# Minibinder variants against an RND transporter

The target was a protein from an RND transporter system, possibly a single domain of it.

Target sequence: MKLFNLCAAALFTLLPAVHAAEQGSEATEQAHDTHAQTTSAMSEGEIRKIDRETGKITIKHGPLENLRMPGMTMVFRLAEPGMMEGIKEGDRIRFVAEKREGVYTVTRLEIF

Starting minibinder, 86 residues: NYLEQMGQYMIQQLQQAEEEEDEDDDEYMMPDIAEFRRNLQRLLRRIQRAGPRRRRELLLRLRTFIEYYQSFLAPYLRRLRRRRNQ

Predicted starting complex, target first:
């Protein structure tokens, strides 16, 4: 009674877990298979204002494809405080914005 | 449609805010309210003229305008009015 229960449990946990790993590749395949539609869709803009105390910036930007927004001037929150370093008003940037809990947030920013 | 009614409401609120806006306010952090309003008005006109398929795409864009308004503009306008009334 006790011995055969242990054997059955070991077989179940070993074999399925090993083979299931191949199906995943950690879902990297899905992120890759989006044909980079999200990662290559950086938007361009110009920084109009910076509020370093609140971590917000005002960007005059072109179309935001992922958000279905036309070119306009909008206020965004920066995802990380470190993004404030090295930027100034008037900088031309490429950036990615997404909506996080109703707040439009810049998640990636590059000066160009 | 309900989204369009919300759009019209937002236009009214933005117009009132533009009339109440203090010209010597700290505009460096102020959203461009007039630009947003003009874009919204243009979008609503396009929706009214569009055929069914194009109208659907434009309504998705209107939803994004509404979401931005609710996230940033409405709280900003409320804060602006409180500062002036106190």
């Amino acid at each position: 009674m006790k011995l055969f229960n242990l054997c059955a449990a070991a077989l179940f946990t070993l074999l399925p877990a090993v083979h299931a790993a191949e199906q995943g590749s950690e879902a990297t395949e899905q992120a890759h298979d989006t044909h980079a539609q999200t990662t290559s869709a950086m938007s361009e803009g110009e920084i109009r204002k910076i509020d370093r105390e609140t971590g917000k910036i005002t960007i005059k930007h072109g179309p935001l494809e992922n958000l279905r927004m036309p070119g306009m001037t909008m206020v965004f929150r920066l995802a990380e405080p470190g993004m404030m370093e090295g930027i100034k008003e008037g900088d031309r940037i490429r950036f990615v914005a997404e909506k996080r809990e109703g707040v439009y947030t810049v998640t990636r920013l590059e000066i160009f | 449609n309900y989204l369009e009614q919300m759009g019209q409401y937002m236009i009214q609120q933005l117009q009132q805010a533009e009339e109440e806006e203090d010209e010597d306010d700290d505009e460096y952090m102020m959203p461009d309210i007039a630009e947003f309003r003009r874009n919204l008005q243009r979008l609503l006109r396009r929706i009214q003229r569009a055929g069914p398929r194009r109208r659907r795409e434009l309504l998705l864009r209107l939803r994004t305008f509404i979401e931005y308004y609710q996230s940033f503009l409405a709280p900003y306008l409320r804060r602006l009015r409180r500062r002036r009334n106190q």

The site lay mostly on the target's strands and adjoining loops. It combined nonpolar side chains (L67, M69, P70, M72, M74, V75), hydroxyl-bearing ones (T58, T73, Y104) and positively charged ones (R48, K49, K56, K60, R68, K99). All structures and outcomes here were computed by a model, and none was measured in an experiment.

Each round mutated the working design, meaning the best variant up to that point, and was compared with it. Below, target residues are labelled as such, and all others belong to the binder.

1. E35R and S71T together ranked lower than the starting design. E35, on helix 2, had rested against target M72 and T73 and hydrogen-bonded to that threonine's side chain and backbone. S71, on helix 3, had bonded to the backbone of target G102. The variant could not be placed reliably, and either mutation could have been responsible. Both were dropped.

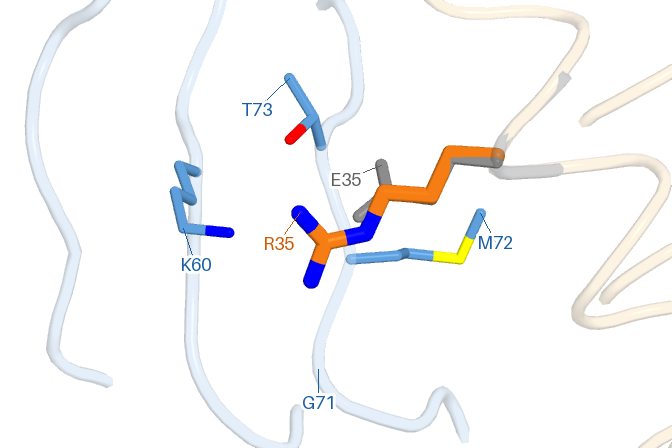
E35R is overlaid on the earlier pose near target K60, M72 and T73, with the old side chain gray, the new one orange and target residues blue. Here and below, any dashes link polar atoms that lie close in one sampled model; the text counts only contacts that most of the models share.

2. Y68H was predicted to bind more weakly. The tyrosine had lain against target M74 and Y104 while hydrogen-bonding to the backbone of target V75. Histidine is shorter and more polar, so it probably could not do both jobs, though its modelled placement was uncertain. Y68 stayed.

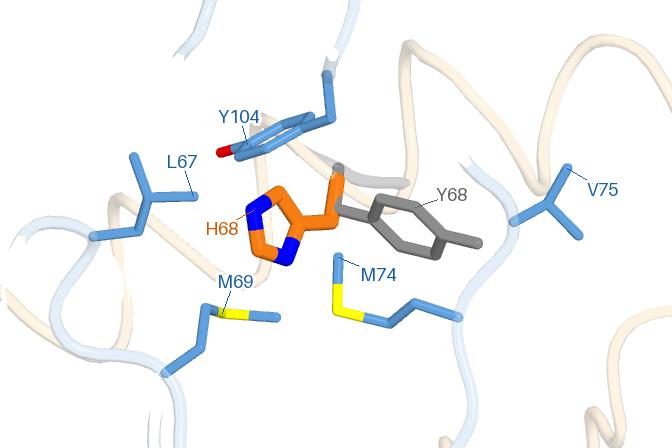
Y68H is overlaid on the earlier pose beside target M74, V75 and Y104.

3. L60R left the ranking about the same and was not kept. Leucine, on helix 3, had touched target R68, and the replacement brought two positive charges close together. These flexible side chains may have had enough access to water to soften the repulsion.

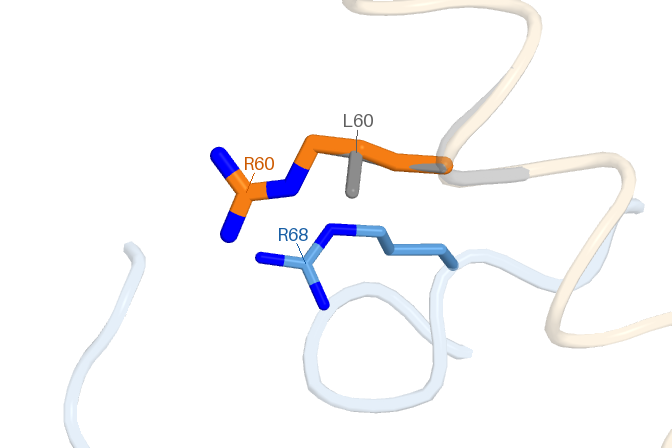
L60R is shown beside target R68, with the old binder overlaid on the new pose.

4. E35Y came out behind in the prediction and was discarded. No dependable arrangement of the complex emerged. A bulky, neutral ring was presumably a poor substitute for the carboxylate that had hydrogen-bonded to target T73.

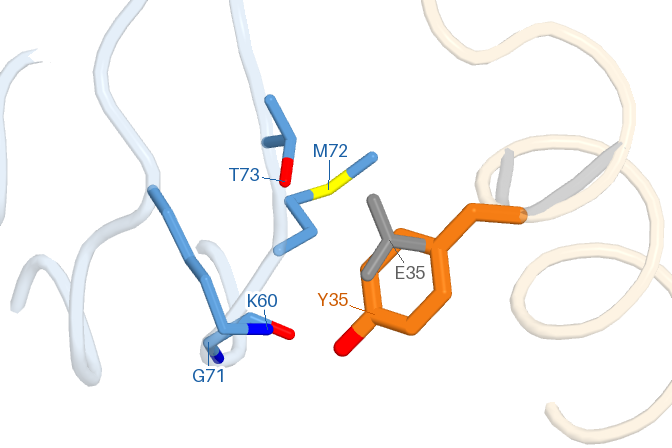
E35Y is superimposed on the earlier pose near target K60, M72 and T73.

5. E57L made no appreciable difference to the prediction, so E57 remained. Neither side chain at this helix 3 position touched the target consistently. Elsewhere, R61 gained a hydrogen bond to the backbone of target R68, while S71 lost its bond to target G102.

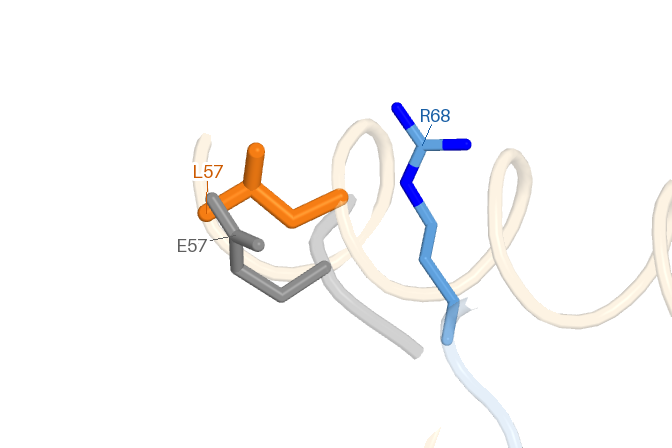
E57L is shown with target R68.

6. S71E was computed to be unfavorable and was set aside. Serine can donate a hydrogen bond to a backbone carbonyl, such as that of target G102, whereas the longer, charged glutamate cannot. This may explain the result, but the variant's pose was too uncertain to tell.

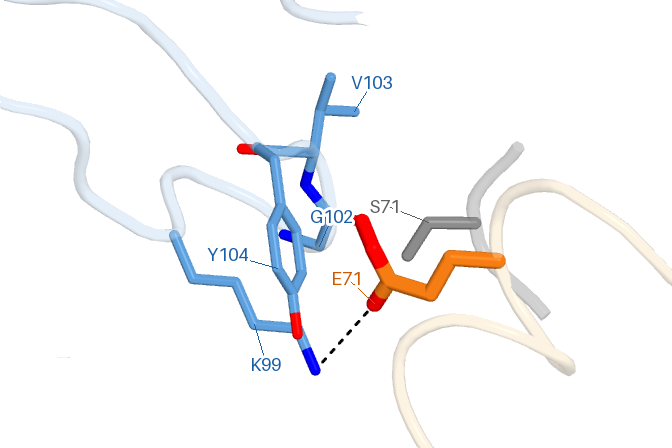
S71E appears among target K99, G102, V103 and Y104.

7. Pairing L60F with F65A was predicted to weaken binding, and neither was retained. L60 had contacted target R68, and F65, also on helix 3, had covered target M69 and P70. Alanine would cover little of that nonpolar patch, and phenylalanine might crowd position 60. The pair gave no trustworthy pose, and the two effects could not be separated.

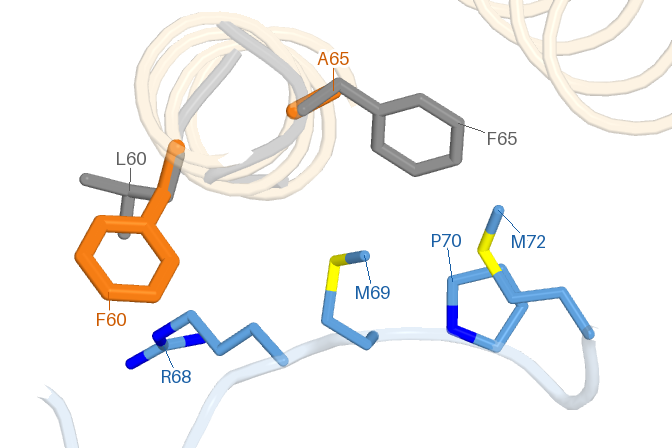
F65A and L60F are overlaid on the earlier pose near target R68, M69, P70 and M72.

8. L60V ranked higher and became the working design. The shorter valine only grazed target R68. S71 also lost its bond to target G102, and F72 lost contact with target V103 and Y104. These losses did not explain the improvement.

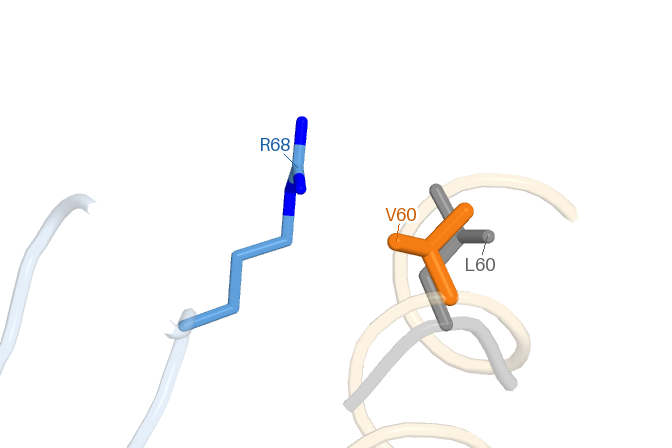
L60V is shown next to target R68.

9. With P31Y and E67D, the binder was predicted to bind more tightly, and both were carried forward. On helix 2, Y31 touched target V75 as proline had. On helix 3, the shorter acid D67 kept the salt bridge to target K99 and lay against target Y104, to which glutamate had hydrogen-bonded. M30 gained contacts with target D51 and K56, and its backbone bonded to target T58. The binder may have settled differently, but neither mutation could be credited alone.

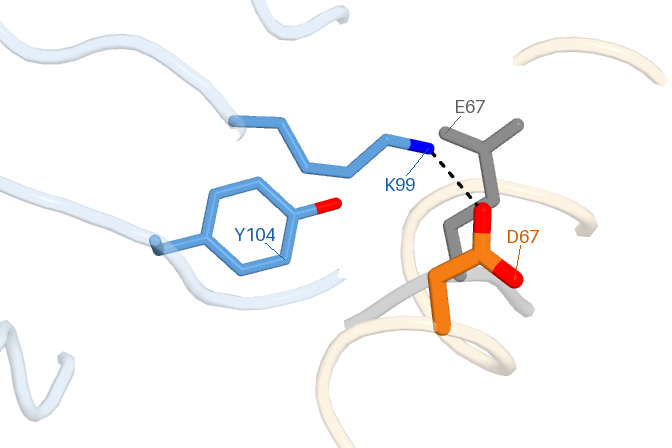
E67D is shown with target K99 and Y104.

10. F36Q ranked far lower and was rejected. The phenylalanine, on helix 2, had pressed against target M72, and aromatic rings pair well with methionine's polarizable sulfur. Polar glutamine probably could not replace that interaction, and the model found no convincing placement for the variant.

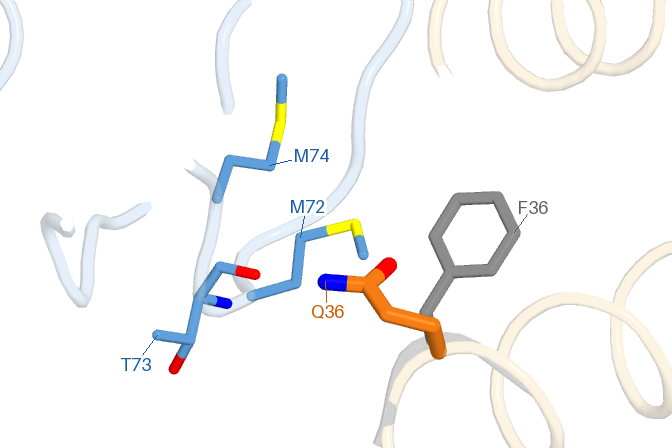
F36Q is overlaid on the earlier pose beside target M72, T73 and M74.

11. E35V was computed to be strongly unfavorable, so glutamate stayed. The pose was again uncertain, but valine's side chain cannot form the hydrogen bonds that E35 made to target T73. Together with the arginine and tyrosine variants, this suggested a need for glutamate's particular reach and acceptor oxygens.

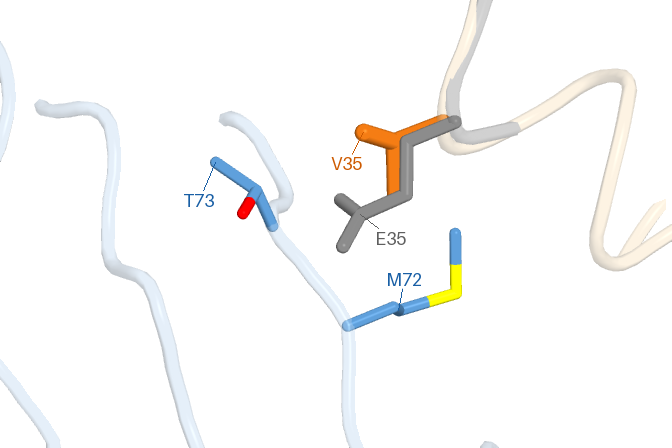
E35V is superimposed on the earlier pose near target M72 and T73.

12. D32M and T64A came out far ahead in the prediction, and both entered the working design. M32, on helix 2, contacted target T73 as aspartate had. T64, on helix 3, had touched target M69 and Y104 and formed hydrogen bonds with target L67 and Y104; alanine instead lay against target R68. Y28 gained contacts with target R48 and K49, R61 bonded to the backbone of target R68, and M30 lost the contacts gained in round 9. Methionine may have suited the nonpolar surroundings better than a charge, or alanine may have eased the fit, but neither was tested alone.

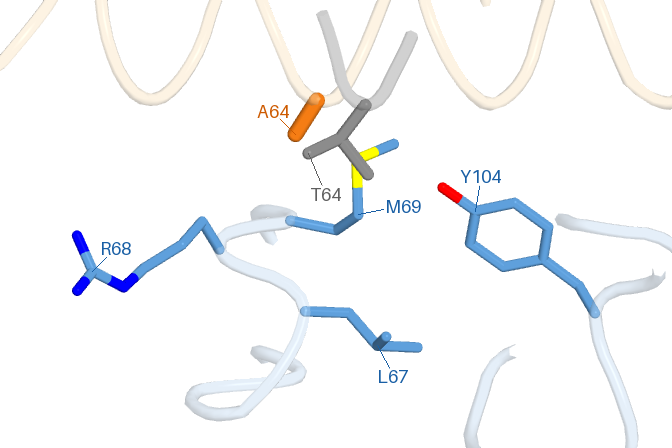
T64A appears with target L67, R68, M69 and Y104.

13. Y28V was predicted to strengthen binding and was adopted. This helix 2 position kept its contact with target R48 and exchanged target K49 for target T58. D26 now lay against target K49, M29 reached target V75, and Y31 hydrogen-bonded to target K60, while A64 left target R68. Removing the large ring plausibly let neighboring residues approach the strands.

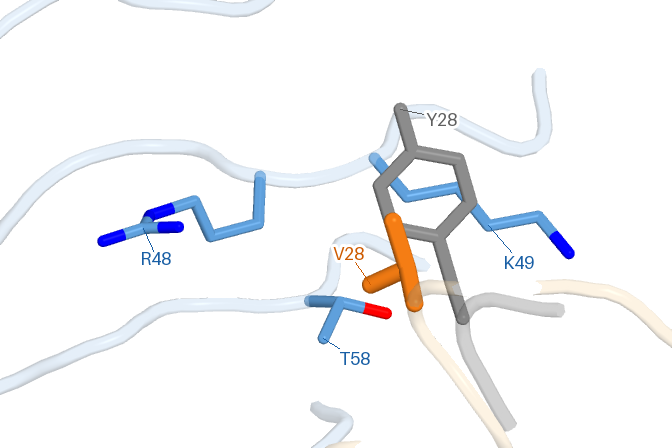
Y28V is shown among target R48, K49 and T58.

14. R49N with D67E ranked about level with the working design, which stayed unchanged. Position 49, on helix 2, made no lasting target contact with either residue. E67 kept the salt bridge to target K99 but lacked aspartate's contacts with target Y104, which gained a bond to the backbone of Y68. Either acid therefore seemed acceptable at position 67.

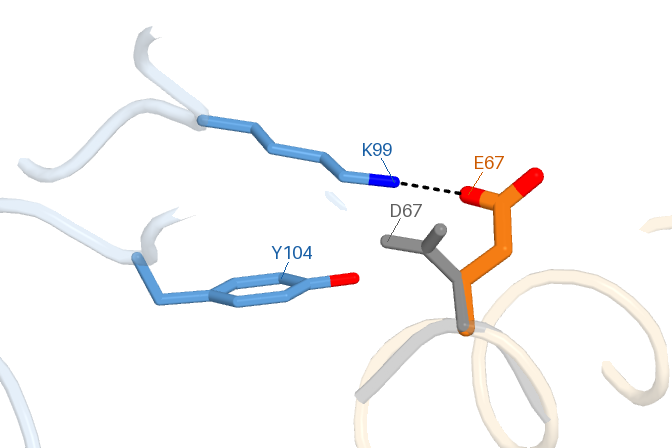
D67E is shown beside target K99 and Y104.

15. D26L was predicted to bind far more weakly and was dropped. From its loop, aspartate had formed a salt bridge with target K49, whereas leucine found no stable partner. Contacts also disappeared between V28 and target T58, R61 and target P70, and F65 and target M72. The charge pair may thus have helped to position both helices.

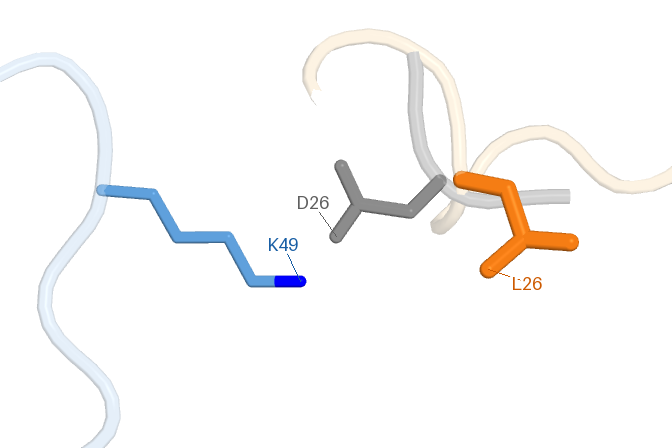
D26L appears with target K49.

16. F36Y was essentially neutral in the prediction, and F36 was retained. Both rings rested on target M72. Set against the glutamine result, this suggested that the aromatic ring mattered and that an added hydroxyl was tolerated.

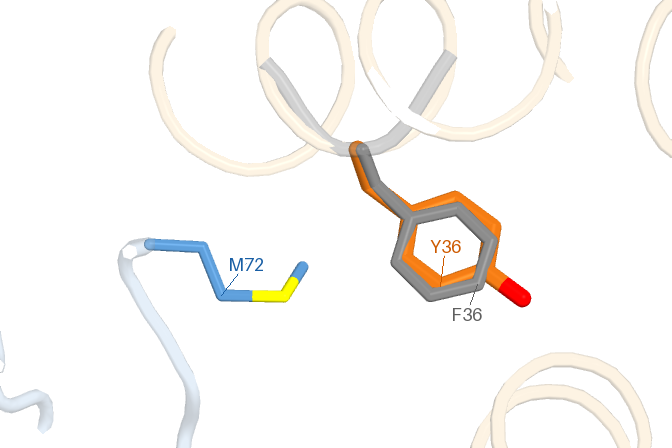
F36Y is shown next to target M72.

17. The combination of V60R and Y68L ranked lower and was not kept. R60 touched target R68 as valine had, but brought a like charge close. L68 kept tyrosine's contacts with target M69, M74 and Y104 and added target M72, yet lost the hydrogen bond to target V75. R61 also parted from target R68 and P70, and F65 from target M72. Since valine had outranked leucine at position 60 while arginine had only matched it, either mutation could have contributed.

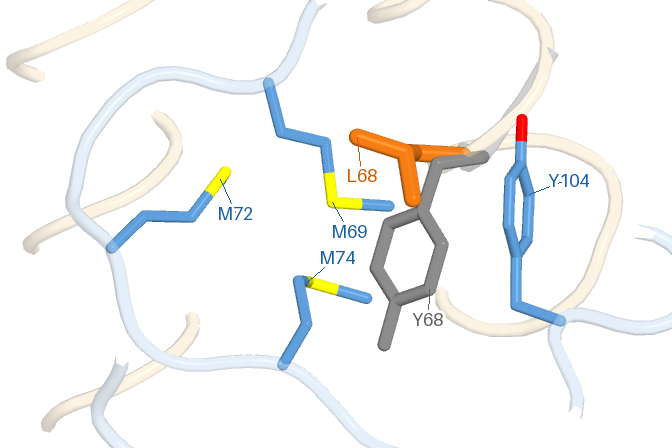
Y68L is shown among target M69, M72, M74 and Y104, with the old binder overlaid on the new pose.

18. Y68S came out far behind in the prediction and was discarded. Serine touched only target Y104, giving up target M69, M74 and the backbone bond to target V75. V28, M29 and D67 lost interactions too, and new contacts from M29 to target K49 and from F72 to target K56 and V103 evidently did not compensate. A hydroxyl seemed of little use here without a ring to fill the space and carry it to the backbone.

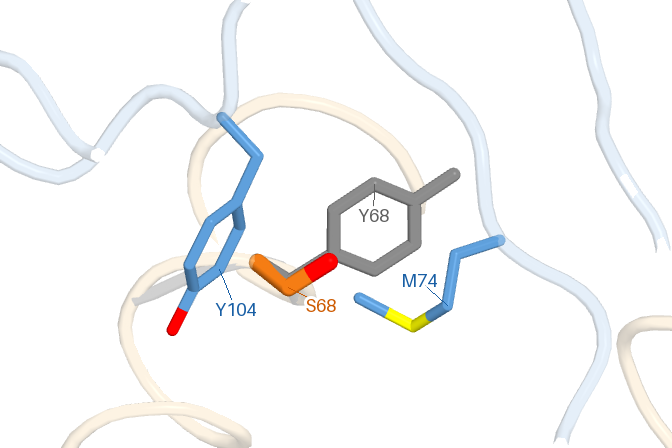
Y68S is shown beside target M74 and Y104, with the old binder overlaid on the new pose.

The best design overall came from round 13. It carried Y28V, P31Y, D32M, L60V, T64A and E67D, and it ranked far higher than the start, with a confidently predicted interface.

Final sequence: NYLEQMGQYMIQQLQQAEEEEDEDDDEVMMYMIAEFRRNLQRLLRRIQRAGPRRRRELLVRLRAFIDYYQSFLAPYLRRLRRRRNQ

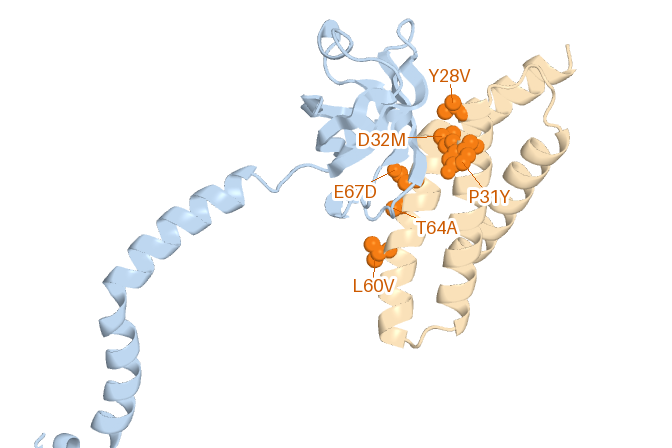
The whole final complex is shown with the target pale blue, the binder pale orange and the side chains that differ from the start as orange spheres.

Against this target, the predictions favored aromatic side chains over the methionines: phenylalanine or tyrosine at position 36 against target M72, and tyrosine at 68 to cover target M69 and M74 while bonding to the backbone of target V75. M32 and F65 extended that nonpolar surface, although neither position was tested alone. The predictions also favored well-placed acids: aspartate at 26 for target K49, either acid at 67 for target K99, and glutamate at 35, which bonded to target T73 and, in the final model, paired with target K60. Compact side chains were preferred at 28 and 60, both valine, and possibly at 64, where alanine arrived alongside M32. The changes to avoid, by these predictions, were removing the acids at 26 or 35, losing the ring at 36, replacing tyrosine at 68 with anything smaller, and putting glutamate in place of serine at 71.